# Case Study: A Two-Helix Minibinder on a Bacterial MerR-Type Domain Protein

Target, HTH merR-type domain-containing protein (Bacteria): MATRRKPDQKFVMISVVAERYSIHPQTLRLYEREGLIKPARSAGNTRLYDEEAIRRLEIILTLTRDLGVHLAGVEVILNMREQMERMQGEVDRLLEFVKRQAEERRADPNRQHALVRLHSGPLSKVR

Starting binder, a 64-residue minibinder: SDAEIVRELRRAKRRNLSRLQSLASSWAARIGSANPRAVRLFYRYARALEAYIERRFRSVLREL

Co-folded model of the target and the binder:
């Protein structure tokens, strides 16, 4: 229930992640080299695992440990997830735009009327 | 006009669902040859997004 982002969001170093999830640090470095995990960087260029990096790691572990998926398959699945998240964002943005447009029409009937007049002009490409 | 907006929304819904189905088919073919259980997890995720898209479009269309 309380998945709320804090202003001083916690970052975790690679050694702590390795211990917490029982992973050799060299395996985490492999995931980073393969592009499966993208740790954040501090001002001192230290690799830090934020919430997103931890979430991706948990997905990788589920796929590899529980489901036996090879790293090539893990990469495909993570890319699919990113594409689906982008698709969801596009849908949300479109629907928010449409709702706002409908609210503006109700609040300003004269604006609605003016648009109809302009649209019925000679410009057929203004859609 | 409301008719144009409804038409555009129905088109957008169909386009997004078609994209999702195409992605799911392509990815299931790649994953299924290697791991059928991973395909099941993937389809659960794709179905959840499909239901979300349908629910969101339906909600907005009702308000129009």
């Amino acid at each position: 229930m309380a998945t709320r982002r804090k202003p001083d969001q916690k970052f975790v170093m690679i050694s702590v992640v390795a211990e917490r999830y029982s992973i050799h640090p060299q395996t985490l470095r492999l995931y980073e080299r393969e592009g499966l995990i993208k740790p954040a960087r501090s001002a001192g260029n230290t690799r830090l695992y934020d919430e997103e990096a931890i979430r991706r790691l948990e997905i990788i572990l589920t796929l590899t440990r529980d489901l036996g998926v090879h790293l090539a398959g893990v990469e495909v699945i993570l890319n699919m997830r990113e594409q689906m998240e982008r698709m969801q964002g596009e849908v949300d943005r479109l629907l928010e735009f449409v709702k706002r447009q409908a609210e503006e029409r109700r609040a300003d009937p004269n604006r609605q009327h003016a648009l109809v007049r302009l649209h019925s002009g000679p410009l057929s490409k203004v859609r | 006009s409301d008719a144009e907006i409804v038409r555009e929304l129905r088109r957008a819904k169909r386009r997004n669902l078609s994209r999702l189905q195409s992605l799911a088919s392509s990815w299931a073919a790649r994953i299924g040859s290697a791991n059928p259980r991973a395909v099941r997890l993937f389809y659960r995720y794709a179905r959840a997004l499909e239901a979300y898209i349908e629910r969101r479009f339906r909600s907005v269309l009702r308000e129009l």

Proteins of the MerR family are typically bacterial transcription regulators that bind DNA. The site considered here lies mostly on helical parts of the target. Its greasy core is formed by Leu63, Leu67, Val76, Ile77, Met80, Met84, Met87, Val91, Leu95 and Val98. Charged residues border that core: Glu75, Arg81, Glu90, Asp92, Glu96, Lys99, Arg105 and Arg106. A short loop segment, including Val69 and His70, adds exposed backbone.

The binder lays two helices, joined by a loop near residue 35, against this surface. In the starting design, helix 1 contributes Leu9, Asn16, Arg19, Leu20, Leu23 and Trp27, among others. Helix 2 contributes Phe42, Tyr45, Leu49, Tyr52, Arg56, Phe57 and Val60.

All structures and binding outcomes below are computed, not measured. Each variant is compared with the reference, meaning the best design so far, which at first is the starting binder.

## 1. Serine in place of Glu63

Glu63 sits near the end of the binder's helix 2, where its backbone hydrogen-bonds to the target's Arg106. The substitution swaps a charged side chain for a small polar one.

For the Ser63 variant, predicted affinity is matched to that of the reference, which stays in place. Ser63 makes no steady contact with the target. The old bond came from the backbone rather than the glutamate side chain, so this edge contact probably contributes little.

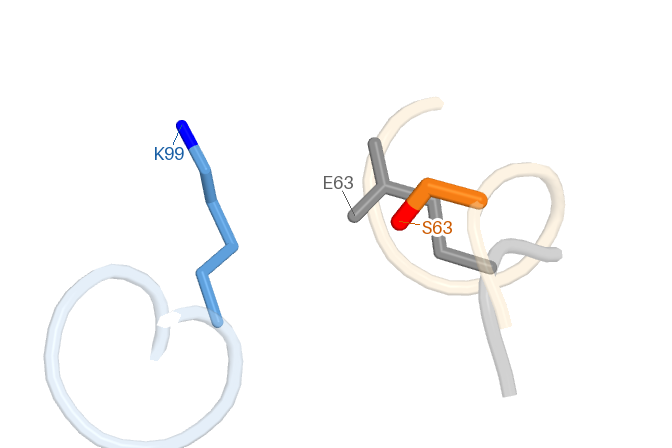
Serine (orange) in place of the binder's Glu63 (gray), with the target's Lys99 in blue. Here and below, any dashes link polar atoms that lie close in one sampled model; a bond that most other predictions lack is treated as absent in the text.

## 2. Isoleucine in place of Leu9, phenylalanine in place of Arg30, phenylalanine in place of Leu41

In the reference, the binder's Leu9 packs against the target's Val98, and Arg30 lies along the target's Val76. Leu41, on helix 2, only grazes the target's Leu67. Two of the substitutions introduce large aromatic rings.

Together, these substitutions likely make a looser binder than the reference, by prediction, and they are not carried forward. Yet the modelled contacts look sound: Ile9 still meets Val98, Phe30 still meets Val76, and Phe41 now reaches the target's Leu63 and Leu67. The contacts do not explain the loss, and no single substitution can be blamed.

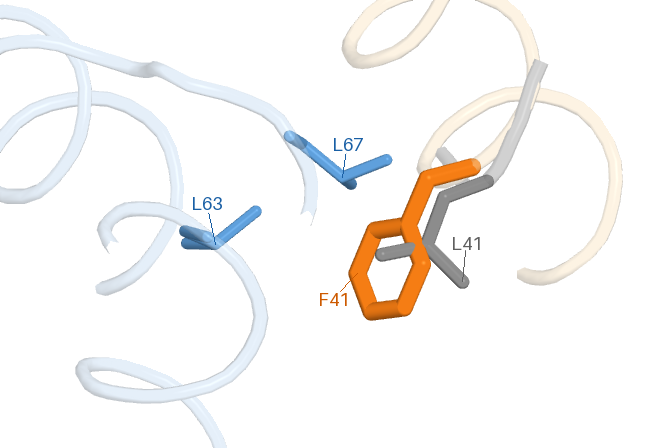
Phenylalanine in place of the binder's Leu41, beside the target's Leu63 and Leu67.

## 3. Alanine in place of Arg37

Arg37 opens the binder's helix 2 and rests against the target's Leu67. Alanine removes its charge and most of its length.

Computed binding strength for the Ala37 variant seems level with that of the reference, which is retained. Ala37 still touches Leu67. The arginine's charge has no partner on the target in this model, which may be why losing it costs so little.

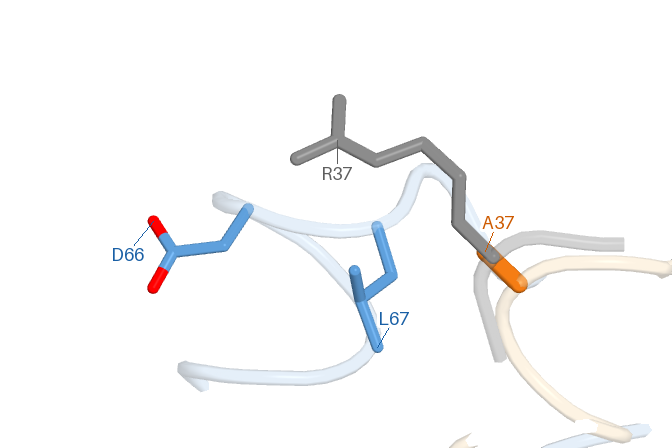
Alanine in place of the binder's Arg37, near the target's Asp66 and Leu67.

## 4. Tryptophan in place of Leu9

Leu9 lies on the binder's helix 1 and packs against the target's Val98. Here the bulkiest natural side chain takes the place of a mid-sized one.

The prediction flags a possible affinity loss, and a large one, so the reference keeps Leu9. The variant yields no reliable modelled placement on the target, so its contacts cannot be read. A plausible inference is that the space filled by leucine is too small for tryptophan's double ring.

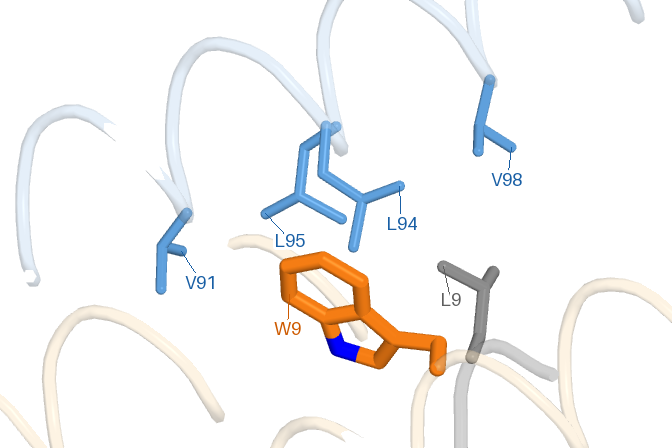
Tryptophan in place of the binder's Leu9, laid onto the earlier design's pose near the target's Val91, Leu94, Leu95 and Val98.

## 5. Phenylalanine in place of Asn16, histidine in place of Trp27, valine in place of Leu41

On the binder's helix 1, Asn16 touches the target's Val91, and Trp27 covers the target's Met80 and Met84. On helix 2, Leu41 barely meets the target's Leu67.

The predicted change in binding is an increase, and this triple variant becomes the new reference. Phe16 now packs against the target's Met87, Glu90 and Val91. His27 touches Val76 and Met80 and hydrogen-bonds to Asn79 and Gln83, while Val41 reaches Leu63 and Ile77. The set probably gains from pairing greasy surface with greasy surface while adding polar bonds, but the credit cannot be divided among the three.

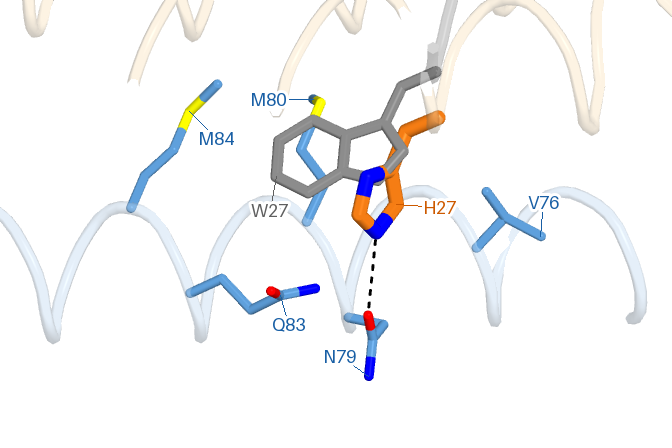
Histidine in place of the binder's Trp27, with the target's Val76, Asn79, Met80, Gln83 and Met84.

## 6. Tyrosine in place of Ala12, isoleucine in place of Leu20, valine in place of His27

All three positions lie on the binder's helix 1. Ala12 grazes the target's Leu94, and Leu20 packs against Met84 and Met87. His27 touches Val76 and Met80 and holds hydrogen bonds to Asn79 and Gln83.

Affinity for this variant is predicted to match the reference, which remains unchanged. Tyr12 gains contact with the target's Leu94 and Leu123, whereas Ile20 keeps only Met87 and Val27 only Met80. Valine cannot replace histidine's side-chain hydrogen bonds, so new contact at position 12 may be offsetting losses elsewhere.

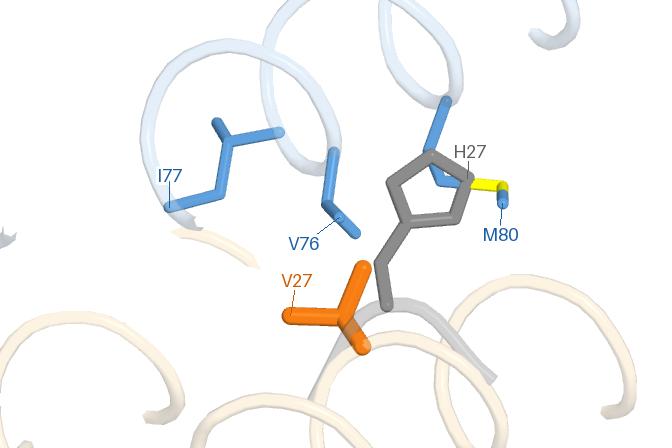
Valine in place of the binder's His27, with the old binder laid onto the new pose beside the target's Val76, Ile77 and Met80.

## 7. Phenylalanine in place of Leu49

Leu49 is on the binder's helix 2, packed against the target's Met84 and Gln88. Phenylalanine keeps the greasy character but adds size.

By prediction, the substitution likely makes the binder neither tighter nor looser than the reference, which keeps its leucine. Phe49 holds both contacts and adds the target's Met87. Meanwhile, the binder's Tyr52 loses its packing on Asp92, and Ile53 its packing on Val91. The extra reach may therefore be paid for by small losses nearby.

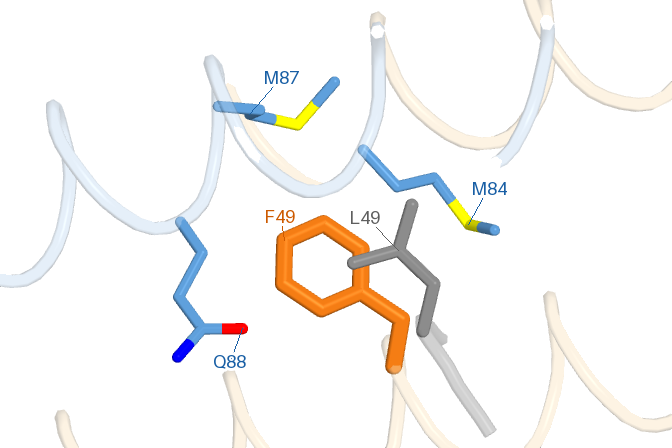
Phenylalanine in place of the binder's Leu49, with the target's Met84, Met87 and Gln88.

## 8. Isoleucine in place of Ala46

Ala46, on the binder's helix 2, only brushes the target's Met84. Isoleucine offers a larger greasy surface at the same point.

The Ile46 variant's modelled binding strength seems level with the reference's, and alanine stays. Ile46 packs against the target's Met80 and Met84, but the binder's His27 loses its hydrogen bond to Asn79 and Phe42 its contact with Ile77. Here too, added greasy contact may be balanced by what is given up around it.

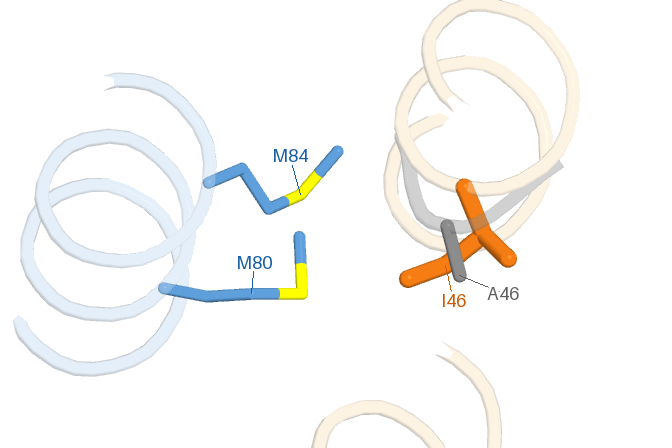
Isoleucine in place of the binder's Ala46, facing the target's Met80 and Met84.

## 9. Leucine in place of Phe42

Phe42 sits on the binder's helix 2 and packs against the target's Val76, Ile77 and Met80. Leucine remains greasy but is smaller and has no aromatic ring.

The flag is for a possible affinity gain, and the Leu42 variant is adopted as the reference. Leu42 itself keeps only Met80, although the binder's Arg19, Leu23 and Val41 pick up contacts with the target's Met87, Met80 and Leu67. The smaller side chain may let its neighbors settle closer, but the contacts only partly account for the predicted gain.

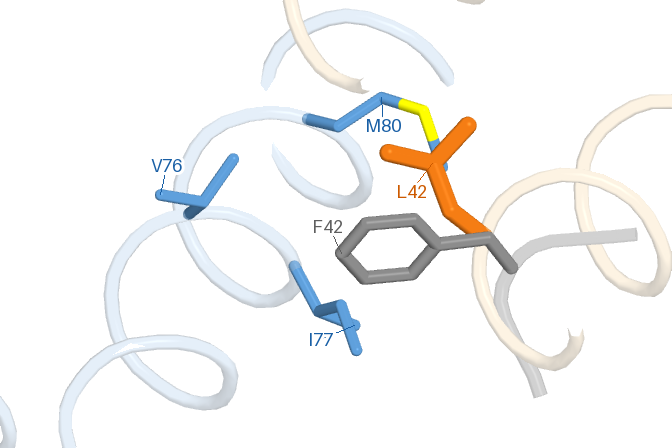
Leucine in place of the binder's Phe42, near the target's Val76, Ile77 and Met80.

## 10. Alanine in place of Arg37, aspartate in place of Tyr45

Both positions belong to the binder's helix 2. Arg37 rests against the target's Leu67, while Tyr45 packs broadly against Ile77, Met80, Arg81 and Met84.

The predicted change in binding is none, so neither substitution is carried forward. Ala37 shifts its contact to the target's Val69. Asp45 forms a salt bridge with Arg81 and still touches Met84. Opposite charges attract, so that bridge may compensate for the lost tyrosine packing.

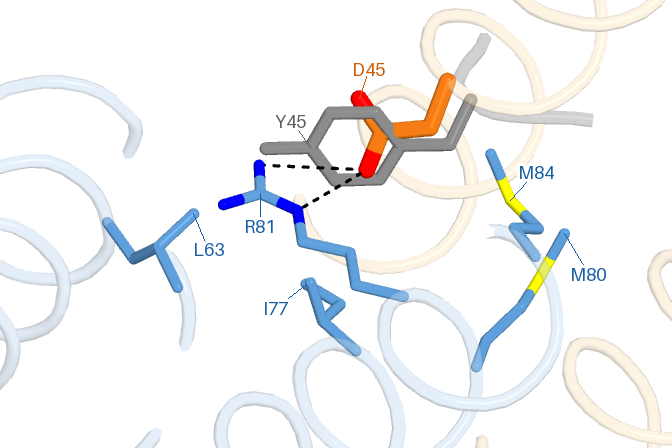
Aspartate in place of the binder's Tyr45, with the target's Leu63, Ile77, Met80, Arg81 and Met84.

## 11. Aspartate in place of Asn35

Asn35 occupies the loop between the binder's helices and lightly touches the target's Val69 and His70. Aspartate is nearly the same size but carries a negative charge.

For the Asp35 variant, predicted affinity matches the reference, and Asn35 is kept. The aspartate side chain hydrogen-bonds to the backbone of the target's His70 and packs against that residue. One added polar bond at this exposed edge may simply be too small a change to register.

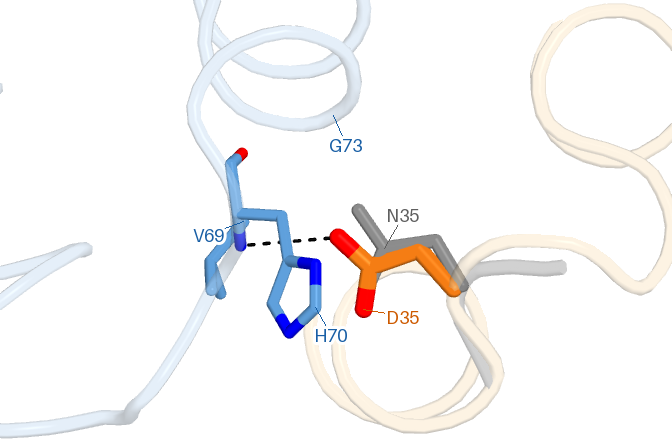
Aspartate in place of the binder's Asn35, by the target's Val69, His70 and Gly73.

## 12. Tyrosine in place of Glu4, isoleucine in place of Phe16

Both residues are on the binder's helix 1. Glu4 has no steady contact with the target, while Phe16 packs against Met87, Glu90 and Val91.

Relative to the reference, the pair likely makes the binder neither tighter nor looser, by prediction, and the reference stands. Tyr4 reaches the target's His119 with both packing and a hydrogen bond. Ile16 keeps Met87 and Val91, loses Glu90 and gains Val126. Both versions of position 16 are greasy, which may be what matters there, though the change at position 4 clouds the comparison.

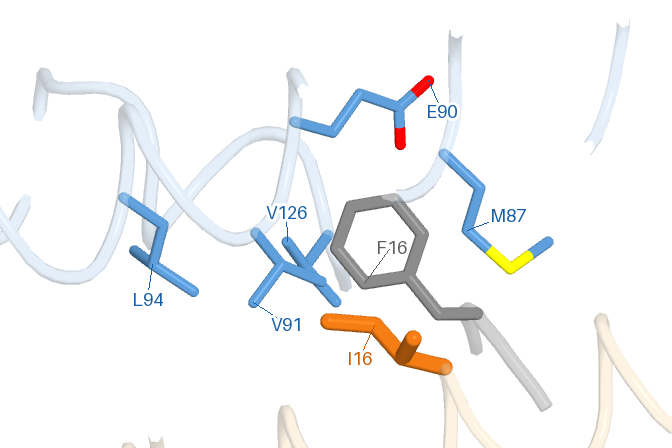
Isoleucine in place of the binder's Phe16, with the target's Met87, Glu90, Val91, Leu94 and Val126.

## 13. Aspartate in place of Asn35, aspartate in place of Tyr45

This variant combines a loop substitution with one on the binder's helix 2. Asn35 lightly touches the target's Val69 and His70; Tyr45 packs against Ile77, Met80, Arg81 and Met84.

Computed binding strength seems higher than the reference's, and the double variant becomes the new reference. Asp35 packs against the target's Val69 and His70 and hydrogen-bonds to the His70 backbone. Asp45 forms a salt bridge with Arg81 and keeps Met84. The two new polar interactions may act together, since Asp35 alone shows no predicted gain; Asp45 has not been tested alone.

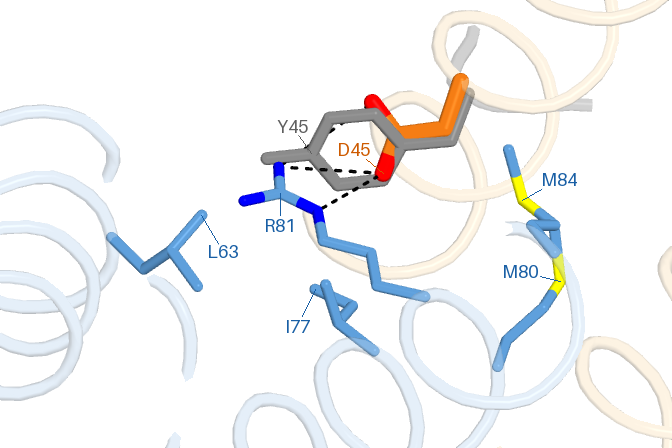
Aspartate in place of the binder's Tyr45, now paired with aspartate at position 35, with the target's Leu63, Ile77, Met80, Arg81 and Met84.

## 14. Aspartate in place of Arg10, alanine in place of Glu50, arginine in place of Glu54

Arg10 is on the binder's helix 1, and Glu50 and Glu54 are on helix 2. None has a steady contact with the target, so these substitutions alter charge away from the interface.

The flag reads as a possible no-op for affinity, and the reference is unchanged. Asp10, Ala50 and Arg54 also make no steady contact with the target. With nothing gained or lost directly at these positions, a level prediction is unsurprising.

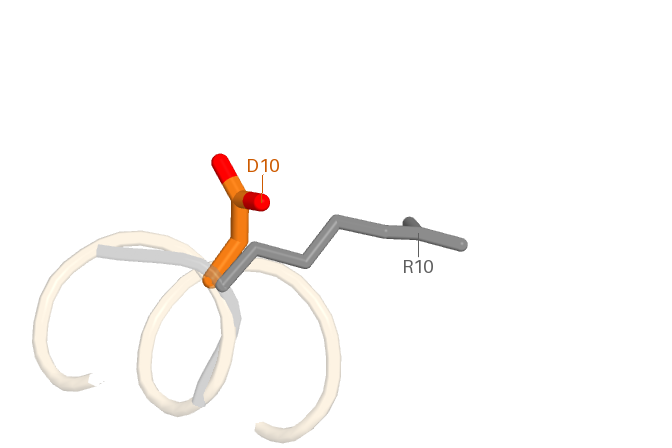
Aspartate in place of the binder's Arg10, with no target residue close enough to be drawn.

## 15. Phenylalanine in place of Leu49, serine in place of Glu63

On the binder's helix 2, Leu49 packs against the target's Met84 and Gln88. Glu63, farther along, only grazes Lys99 and Arg106.

The predicted change in binding is none, and both original residues remain. Phe49 again adds the target's Met87 to its contacts, and the backbone of Ser63 hydrogen-bonds to Arg106. However, the binder's Asp45 loses its packing on Met84 and Tyr52 its packing on Asp92, which may cancel the additions.

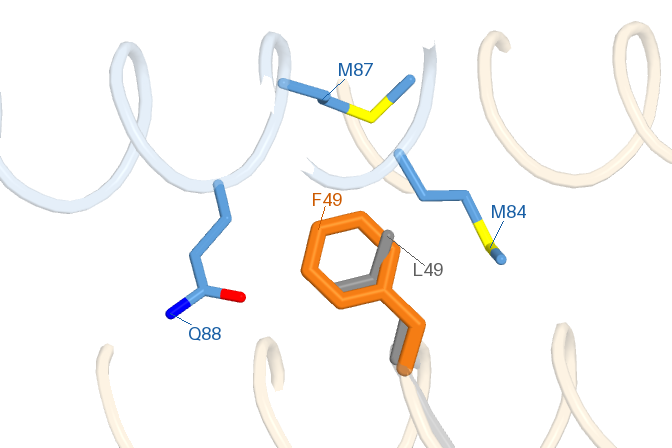
Phenylalanine in place of the binder's Leu49, combined with serine at position 63, beside the target's Met84, Met87 and Gln88.

## 16. Methionine in place of Leu64

Leu64 is the binder's last residue, just beyond helix 2, and lightly touches the target's Val98 and Ala102. Methionine is also greasy, but longer and more flexible.

Affinity for the Met64 variant is predicted to match the reference, which keeps Leu64. Met64 has no steady contact with the target. The original touch is so light that its loss probably matters little.

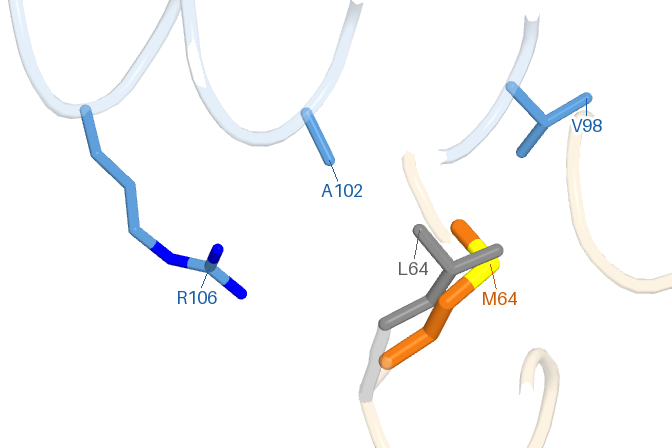
Methionine in place of the binder's Leu64, near the target's Val98, Ala102 and Arg106.

## 17. Asparagine in place of Ala38, isoleucine in place of Arg56

Both positions are on the binder's helix 2. Ala38 lightly touches the target's Val69, Gly73 and Ile77. Arg56 makes salt bridges with Asp92 and Glu96 while packing against Leu95.

This pair likely makes a looser binder than the reference, by prediction, and is not carried forward. Asn38 packs against the target's Val69, and Ile56 keeps only Leu95. Isoleucine has no charge to offer the two acidic residues, a likely contributor to the loss, but the change at position 38 prevents a firm assignment.

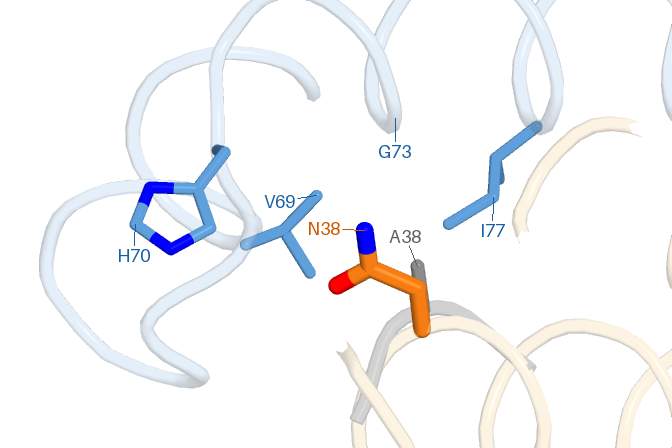
Asparagine in place of the binder's Ala38, with the target's Val69, His70, Gly73 and Ile77.

## 18. Lysine in place of Arg30

Arg30, near the end of the binder's helix 1, forms a salt bridge with the target's Glu75 and packs against Val76. Lysine preserves the positive charge.

Modelled binding strength for the Lys30 variant seems level with the reference's, so Arg30 stays. Lys30 only grazes Val76 and no longer pairs with Glu75. That salt bridge therefore appears to add little to the prediction, perhaps because it lies at the edge of the site.

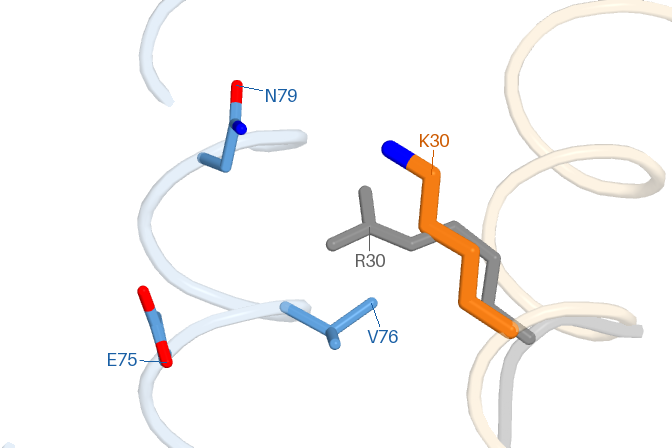
Lysine in place of the binder's Arg30, with the target's Glu75, Val76 and Asn79.

## The resulting design

The overall best is the variant from section 13. It differs from the starting binder by Phe16, His27, Asp35, Val41, Leu42 and Asp45, and its predicted binding is far better than the start's.

Final binder: SDAEIVRELRRAKRRFLSRLQSLASSHAARIGSADPRAVRVLYRDARALEAYIERRFRSVLREL

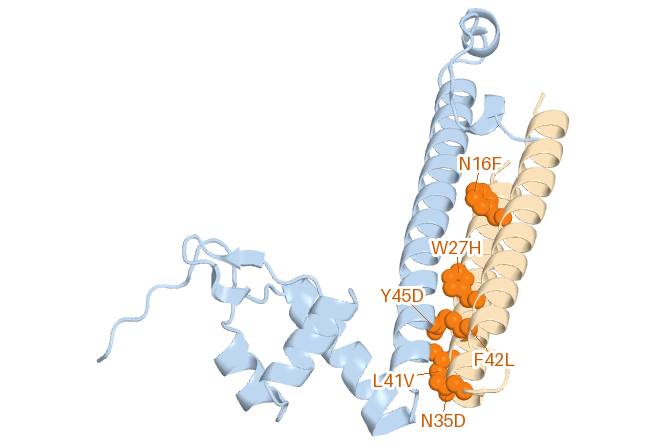
The whole final complex, with the target in pale blue, the binder in pale orange, and the side chains that differ from the start as orange spheres.

## What this target wants from a binder

The predictions favor a greasy center with selected polar contacts around it. On the binder's helix 1, position 9 suits a mid-sized greasy residue that meets the target's Val98; tryptophan there is the clearest thing to avoid. Position 16 favors a greasy side chain against Met87 and Val91, with phenylalanine and isoleucine both plausible. Histidine at position 27 combines packing with hydrogen bonds to Asn79 and Gln83, though its own share of the gain is not isolated.

On helix 2, leucine at position 42 is the one single substitution with a predicted gain, and it outperforms the larger phenylalanine. Valine at position 41 belongs to a favorable set, while phenylalanine there belongs to an unfavorable one, so smaller may be safer. At position 49, leucine suffices, and a larger ring brings no predicted benefit.

Charge is best placed opposite its complement. Aspartate at position 45 faces the target's Arg81, and its predicted benefit appears alongside aspartate at position 35, which reaches the His70 backbone. Arginine at position 56 faces Asp92 and Glu96 and is worth keeping, although the evidence comes from a paired change.

Positions 10, 50, 54, 63 and 64 look permissive for the changes tried, as does position 37 for alanine. They are better used to tune other properties than to seek affinity. Extra contacts alone are a poor guide: at positions 46 and 49, larger side chains touch more of the target without any predicted gain.